User: How does an antibody grip a small, largely helical surface where greasy side chains lie among charges and amides? It has to bury the former without leaving the latter short of partners. My target is an XkdX family protein from Clostridium.

Target sequence: MTKILENLINNKYYSTKEEVEQKLNVFFAFNVLTQEEYTKLMQLVEEKYKESVVEDNKQEEATA

Starting antibody Fv: VH: EVQLVQSGAEVKKPGESLKISCKGSGYNFTMSLIGWVRQMPGKGLEWMGIIFILDNTIRYSPSFQGQVTISADKSITTAYLQWSSLKASDTAMYYCARIEVEKDGLAFDLWGQGTLVTVSS VL: DIVMTQTPLSSPVTLGQPASISCRSSQSLVSDYGYTALSWLQQRPGQPPRLLIYEASDRFSGVPDRFSGSGAGTDFTLKISRVEAEDVGVYYCMQTYKLPYTFGGGTKVEIK

Backbone model:
């Protein structure tokens, strides 16, 4: 069940973290996701969208 | 009973607009993605883009970005592929296919019968 | 983009003999979470494509067991153990790991 959602997250199918989080909330509310699946996918969202933030932080450190 | 049914064949002239349809039935259409695939005469398959029906979020192949419009109306379980101005090079068979969010596998497991579009002077 | 390369382009086969089709991806199709996003499709003459194999090796419902998929990473194989007349058509591999999704060029299986 979560394979398509993992794929969408890994591909940044949604342009912002907030958009993908809203979709996961909808799937959880519809009982498509278990709590465990929801938690794991939310962690993946943090990792994938955090990678952009980490790159921004590295660039800021280099210029500071 | 579980099927994707596409609109009928089209014969058009260059410059005309066209919107073809793909109607899903017998399954939870809202919790699925619909992809569109082009097959030019005698050629292989080309992925054009995909729509997540739940929220109408669309991703296009770079080759088709700006060339077609993908859309859907979930109230009638139908996805669409649309051209604002057809070219002769748009002559091809067009398929829709689905991925279900709730099933196993990351694969297009159901295909429409195809819509033949012929664009000639 | 992930390039999918199929060989051979054409595979004439004697009825009842095996056929083997190769597909190579330009990048690994294995996710960090352990699935392989590789499918095999069959297109019989005049028909839409149909799914045969998903996740590299899992047969789709209703697909005869003479069809088998194998491989991992970047190299994949579809085998037909005993080709039947209804197996004539074009076979495509397709990756659904990374957007844009892409197909192999196709392999035509025909009876000689």
């Amino acid at each position: 069940m979560t394979k398509i959602l993992e794929n969408l997250i890994n591909n940044k199918y949604y342009s912002t973290k907030e958009e993908v989080e809203q979709k996961l909330n909808v799937f959880f509310a519809f009982n498509v996701l278990t709590q465990e699946e929801y938690t794991k996918l939310m962690q993946l969202v943090e990792e994938k969208y955090k990678e952009s933030v980490v790159e921004d932080n590295k660039q800021e450190e280099a210029t500071a | 009973e579980v099927q994707l049914v596409q609109s009928g064949a089209e014969v058009k002239k260059p410059g005309e607009s066209l919107k073809i349809s793909c109607k899903g039935s017998g399954y939870n259409f809202t919790m699925s993605l619909i992809g569109w695939v082009r097959q030019m005469p005698g050629k292989g398959l080309e992925w054009m883009g995909i729509i997540f029906i739940l929220d109408n979020t669309i991703r296009y192949s770079p080759s088709f970005q700006g060339q077609v419009t993908i859309s859907a109306d979930k109230s009638i379980t139908t996805a669409y592929l649309q051209w604002s101005s057809l070219k002769a090079s748009d002559t091809a068979m067009y398929y829709c296919a689905r991925i279900e969010v709730e099933k196993d596998g990351l694969a297009f497991d159901l295909w429409g019968q195809g819509t033949l579009v012929t664009v000639s002077s | 983009d992930i390039v999918m390369t199929q060989t051979p382009l054409s595979s004439p086969v004697t009825l009842g003999q095996p056929a083997s089709i190769s597909c190579r991806s330009s990048q690994s199709l294995v996710s960090d979470y352990g699935y392989t996003a590789l499918s095999w499709l069959q297109q019989r003459p005049g028909q839409p494509p149909r799914l045969l194999i998903y996740e590299a090796s899992d047969r789709f419902s209703g697909v005869p067991d003479r069809f088998s998929g194998s491989g991992a990473g970047t190299d994949f194989t579809l085998k037909i153990s005993r080709v039947e007349a209804e197996d004539v058509g074009v076979y495509y591999c397709m990756q659904t790991y990374k957007l844009p999704y892409t197909f192999g060029g196709g392999t035509k299986v025909e009876i000689k």

Reply: Comparing each variant with the incumbent, the best design so far, is one way to explore that. The structures are computer models and the binding effects are predicted from them, so nothing here is measured. Numbering runs sequentially along each chain, and binder residues are marked heavy or light.

User: Heavy Thr57, in CDR-H2, touches target Tyr13 and Tyr14, with a backbone hydrogen bond to the former. What is your verdict on Thr57→Leu?

Reply: Unfavourable; predicted binding goes down. Leucine trades a hydroxyl for hydrocarbon bulk, but no reliable pose emerges to explain the loss in this design.

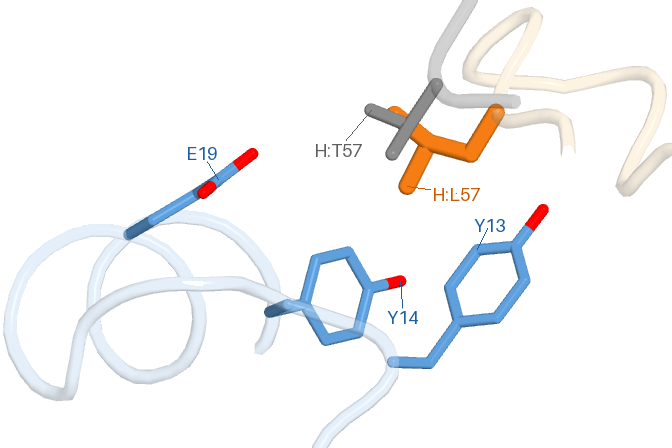
Heavy Thr57→Leu, with the old side chain gray, the new one orange, and target Tyr13, Tyr14 and Glu19 blue. In every panel, a dashed line is a polar contact in that particular model; the text follows the consensus of the predictions, so the two can differ.

User: Light Glu55 forms a salt bridge with target Lys3. With Glu55→Gln, would the modelled binder hold on more firmly?

Reply: No, less firmly, by prediction. The geometry is uncertain, but glutamine is similar in size and neutral, so the missing charge is the likely cause.

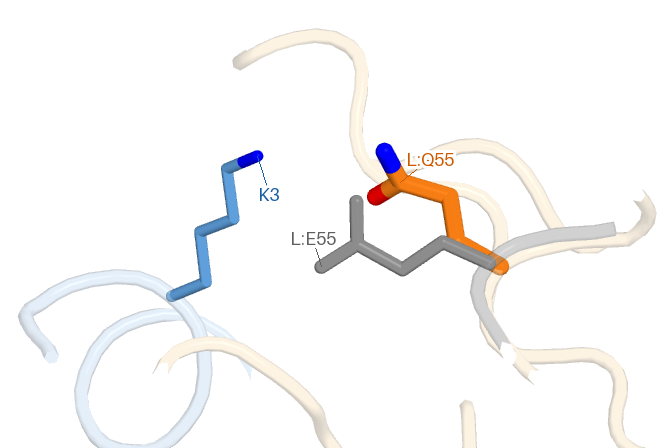
Light Glu55→Gln beside target Lys3.

User: Heavy Asp55 hydrogen-bonds to target Tyr14 and pairs with Lys23, while light Tyr33 rests against target Glu6 and Leu44. What happens with heavy Asp55→Ser plus light Tyr33→Asp?

Reply: Predicted affinity falls, and the binder cannot be placed with confidence. Removing a salt bridge could be responsible, as could putting an acid near target Glu6.

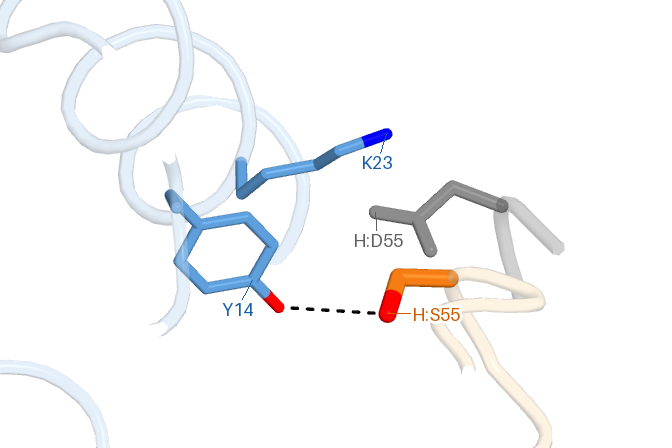
Heavy Asp55→Ser beside target Tyr14 and Lys23.

User: Heavy Glu102, in CDR-H3, only grazes target Met1. How do you judge Glu102→Ile?

Reply: Unfavourable; computed binding drops. There is no dependable pose, and so slight an original contact does not explain the result.

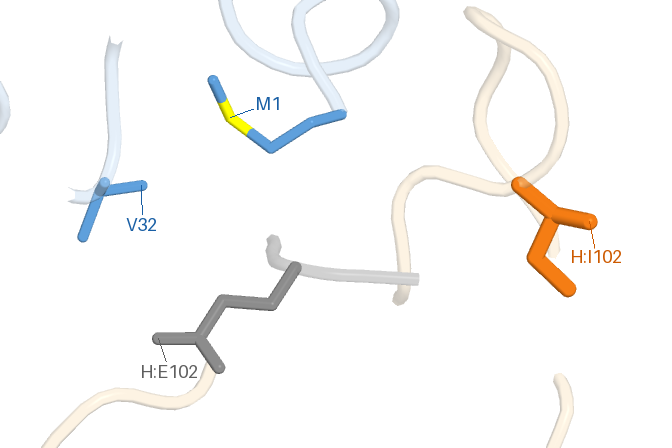
Heavy Glu102→Ile laid onto the earlier design's pose, with target Met1 and Val32.

User: Heavy Val101 lies against target Met1 and Ile4. Would Val101→Leu give a firmer predicted hold?

Reply: No, the modelled hold is about as firm as before. Leucine keeps both contacts and adds a hydrogen bond between its backbone and that of target Met1, while heavy Ile50 loses touch with target Tyr13. These changes may cancel. The starting design remains the incumbent.

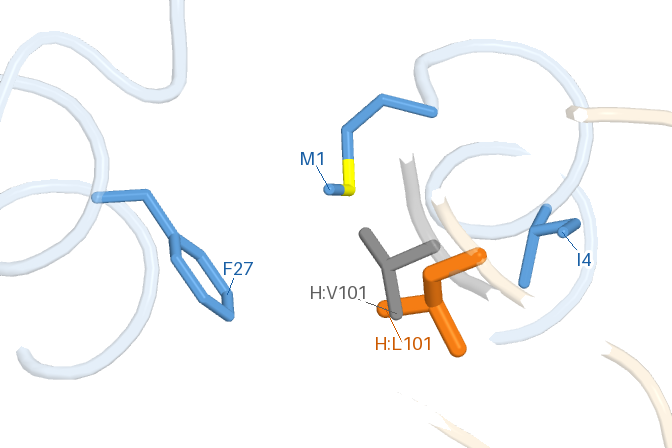
Heavy Val101→Leu among target Met1, Ile4 and Phe27.

User: Heavy Phe52 touches target Leu8, Tyr13 and Phe27, and light Tyr33 meets target Glu6 and Leu44. What do heavy Phe52→Leu and light Tyr33→Leu do together?

Reply: Computed affinity falls, with no trustworthy arrangement to inspect. Leucine may cover these surfaces less well than an aromatic ring, though neither replacement can be blamed individually.

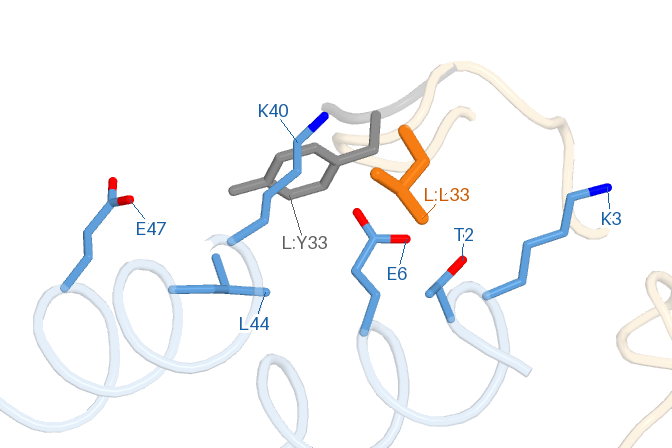
Light Tyr33→Leu with nearby target residues, including Glu6, Lys40 and Leu44.

User: What is the verdict on light Tyr33→Phe alone, at that same contact with target Glu6 and Leu44?

Reply: Favourable; predicted binding goes up, and this becomes the incumbent. The residue keeps both contacts, reaches target Lys40 and Leu41, and makes a backbone hydrogen bond to Glu6. Light Ser31 and the backbone of light Asp32 also bond to that glutamate, although Asp32 brings a like charge close. Shedding the hydroxyl plausibly lets the ring settle against the hydrocarbon of the helix.

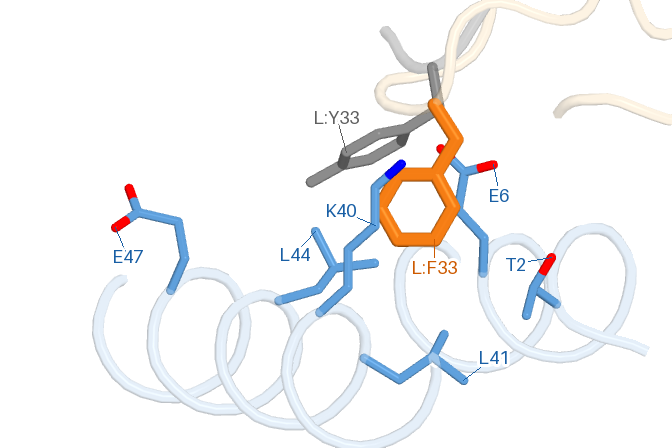
Light Tyr33→Phe with target residues including Glu6, Lys40, Leu41 and Leu44.

User: Light Tyr97, in CDR-L3, hydrogen-bonds through its backbone to target Asn7 and Asn11. Would Tyr97→Asp tighten the modelled grip?

Reply: No, the predicted grip is far weaker, and the pose is unresolved. Backbone bonds alone do not explain a side-chain preference; perhaps tyrosine supports the loop shape that presents them.

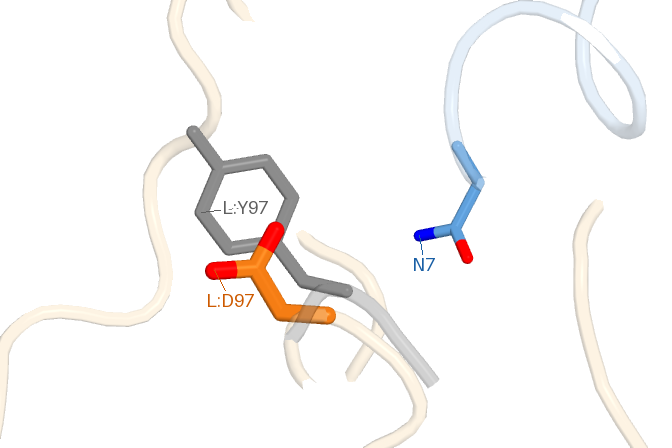
Light Tyr97→Asp beside target Asn7.

User: Light Ser31 hydrogen-bonds to target Glu6. What happens when Ser31→His is introduced?

Reply: Predicted affinity falls sharply. The new contacts are uncertain, but an imidazole ring may be too bulky where a small hydroxyl fits.

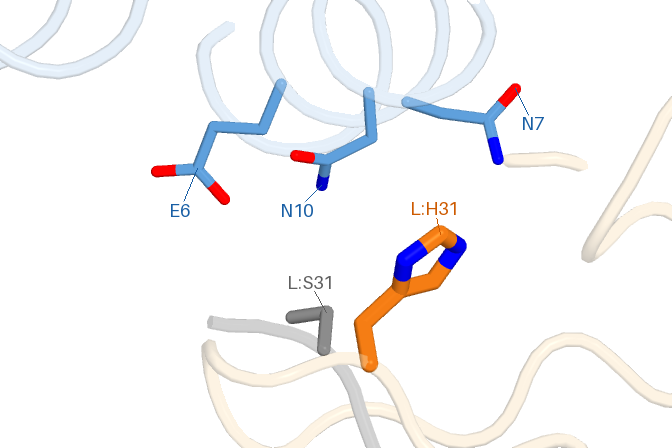
Light Ser31→His near target Glu6, Asn7 and Asn10.

User: And your verdict on light Ser31→Asn, at the same bond to target Glu6?

Reply: Unfavourable; computed binding goes down. Asparagine keeps the bond, and heavy Leu106 gains contact with target Lys3, so the contacts do not account for the loss. A preference for small size would fit both this and the histidine result.

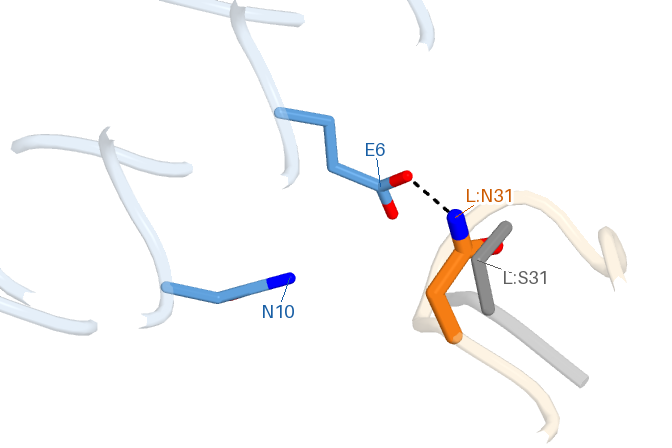
Light Ser31→Asn near target Glu6 and Asn10.

User: Light Leu99 touches target Asn11 and bonds to it through the backbone. Would light Leu99→Gly, with light Ser31→Phe at the target Glu6 contact, be expected to hold more firmly?

Reply: No, much less firmly in the prediction, which settles on no clear pose. Phenylalanine cannot supply serine's hydrogen bond, and glycine removes packing and may loosen the loop. Their shares cannot be separated.

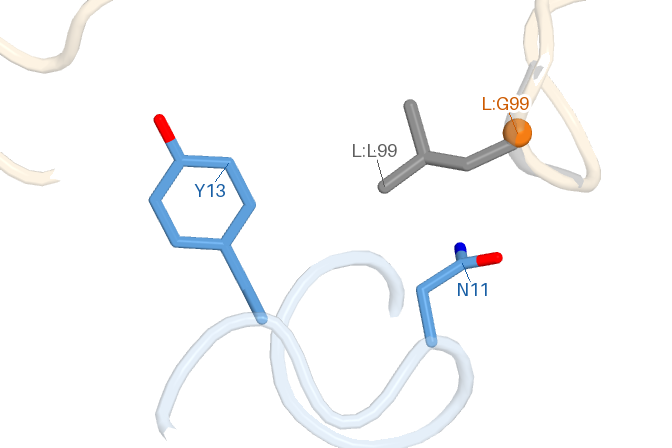
Light Leu99→Gly laid onto the earlier design's pose, with target Asn11 and Tyr13.

User: Heavy Asp55 still bonds to target Tyr14 and pairs with Lys23. What does Asp55→Glu do?

Reply: Modelled affinity falls. Glutamate keeps the hydrogen bond and touches target Lys23, but the salt bridge is gone. Packing is also lost elsewhere on target Met1, Tyr13 and Tyr14. The extra methylene probably misplaces the charge.

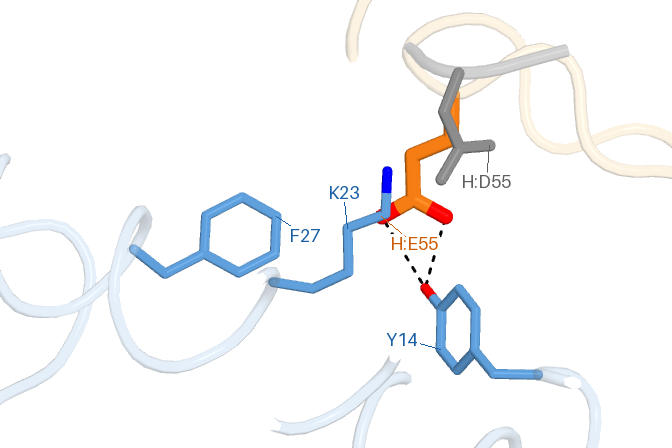
Heavy Asp55→Glu among target Tyr14, Lys23 and Phe27.

User: Heavy Thr57 retains its backbone bond to target Tyr13 and its packing against Tyr13 and Tyr14. How do you judge Thr57→Leu on the present incumbent?

Reply: Favourable; predicted binding goes up, and the replacement is carried forward. Leucine touches both rings without the backbone bond. Target Tyr13 gains packing from heavy Leu33 and light Leu99 and a hydrogen bond from light Tyr101, while parting from heavy Phe52. Heavy Met31 also leaves target Phe27.

The same replacement loses in the starting design, which differs only at light position 33. Light Phe33 may therefore seat the binder in a way that lets leucine fit.

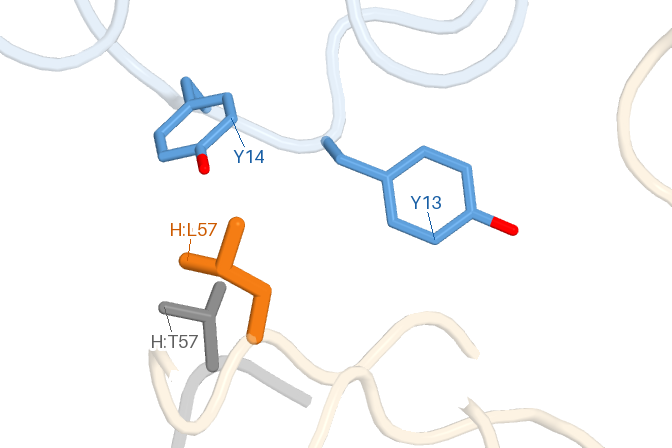
Heavy Thr57→Leu beside target Tyr13 and Tyr14.

User: Heavy Asp55 engages target Tyr14 and Lys23, and the light Tyr97 backbone engages target Asn7 and Asn11. Would heavy Asp55→Ser with light Tyr97→Arg strengthen the computed hold?

Reply: No, it is predicted to be far weaker, with no reliable placement. A lost salt bridge and a disturbed CDR-L3 are both plausible contributors.

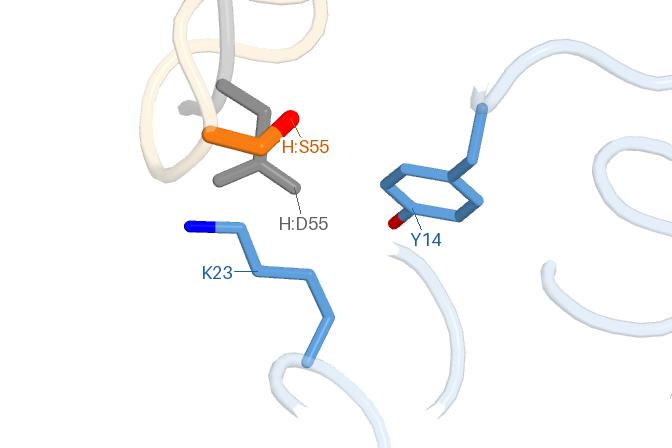
Heavy Asp55→Ser with target Tyr14 and Lys23.

User: Heavy Asp104 hydrogen-bonds to the target backbone from Met1 through Ile4. Light Phe33 contacts target Glu6, Lys40, Leu41 and Leu44. What happens with heavy Asp104→Gln plus light Phe33→His?

Reply: Predicted affinity falls steeply, and the docking is uncertain. Glutamine removes a charge suited to the start of a helix, while histidine puts a more polar ring on a greasy patch. Either could matter.

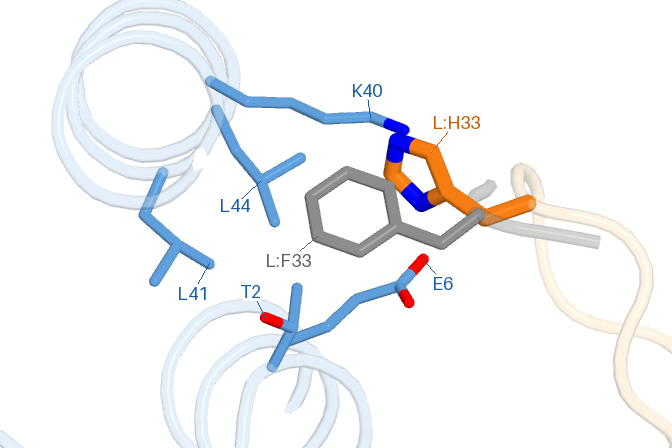
Light Phe33→His among target Thr2, Glu6, Lys40, Leu41 and Leu44.

User: Light Tyr35 lies along target Lys3 and hydrogen-bonds to its backbone. What is your verdict on Tyr35→Ser?

Reply: Strongly unfavourable; computed binding goes far down. Serine still touches the lysine but loses the bond, and heavy Asp104 loses its bonds to target Thr2 and Lys3. New packing elsewhere on target Thr2 and Phe27 does not compensate. Tyrosine's reach probably helps keep this end of the helix aligned.

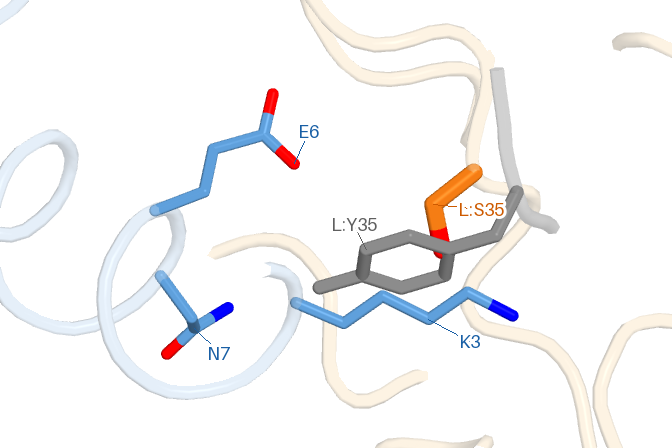
Light Tyr35→Ser near target Lys3, Glu6 and Asn7.

User: Would heavy Asp104→Ser alone, at those backbone bonds to target Met1 through Ile4, give a firmer modelled hold?

Reply: No, the expected hold is weaker. Serine makes no lasting contact with the target, and packing shifts elsewhere. Exposed backbone NH groups at the start of a helix welcome a carboxylate, which a short, neutral side chain probably cannot replace.

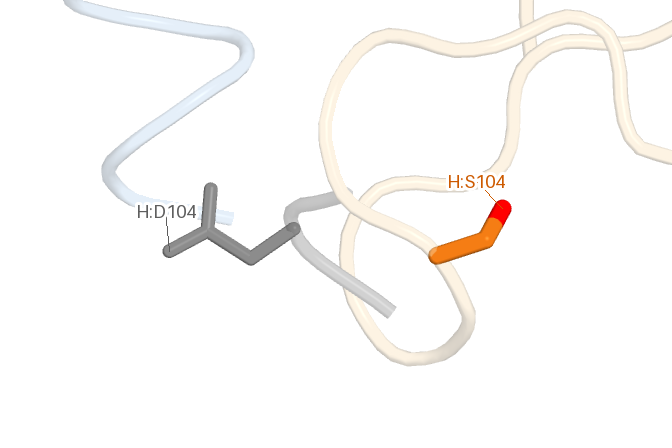
Heavy Asp104→Ser, with the old binder laid onto the new pose and no target residue near enough to draw.

User: Heavy Glu100 only brushes target Ile4. Light Leu99 touches target Asn11 and Tyr13, with a backbone bond to the asparagine. What happens with heavy Glu100→Asp plus light Leu99→Val?

Reply: Predicted affinity rises, making this the incumbent. Both shorter residues keep their predecessors' contacts, while heavy Arg59 loses a bond to the backbone of target Lys12. The contacts do not explain the gain, and neither replacement can take sole credit.

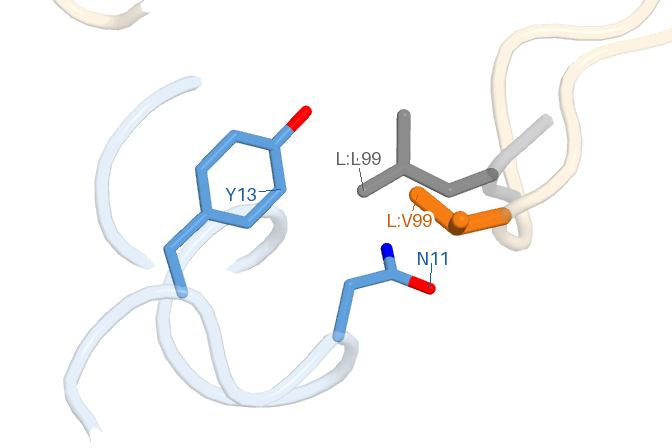
Light Leu99→Val beside target Asn11 and Tyr13.

User: Which design ranks best overall?

Reply: The one carrying light Tyr33→Phe, heavy Thr57→Leu, heavy Glu100→Asp and light Leu99→Val. Its predicted binding is far better than that of the start, and its interface is modelled with confidence.

Its sequence: VH: EVQLVQSGAEVKKPGESLKISCKGSGYNFTMSLIGWVRQMPGKGLEWMGIIFILDNLIRYSPSFQGQVTISADKSITTAYLQWSSLKASDTAMYYCARIDVEKDGLAFDLWGQGTLVTVSS VL: DIVMTQTPLSSPVTLGQPASISCRSSQSLVSDFGYTALSWLQQRPGQPPRLLIYEASDRFSGVPDRFSGSGAGTDFTLKISRVEAEDVGVYYCMQTYKVPYTFGGGTKVEIK

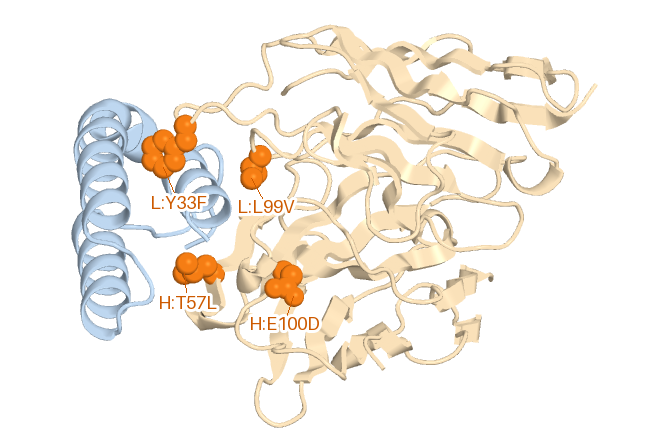
The whole final complex, with the target pale blue, the binder pale orange and side chains that differ from the start as orange spheres.

User: So what does this target want from a binder?

Reply: The predictions favour well-placed acids: heavy Asp104 at the start of the first helix, light Glu55 by target Lys3, and heavy Asp55 by target Tyr14 and Lys23.

They favour nonpolar packing from light Phe33 against target Leu41 and Leu44 and, with that ring present, from heavy Leu57 against target Tyr13 and Tyr14. For hydrogen bonds, they prefer small light Ser31 at target Glu6, long aromatic light Tyr35 at target Lys3, and a CDR-L3 that keeps light Tyr97 and offers its backbone to target Asn7 and Asn11. Heavy Asp100 and light Val99 are supported only as a pair.

They disfavour neutralising the interface acids, lengthening heavy Asp55, enlarging light Ser31, shrinking light Tyr35 or putting a charge at light position 97. Even the peripheral heavy Glu102 fares better than isoleucine, so a faint contact does not mean a position is free to change.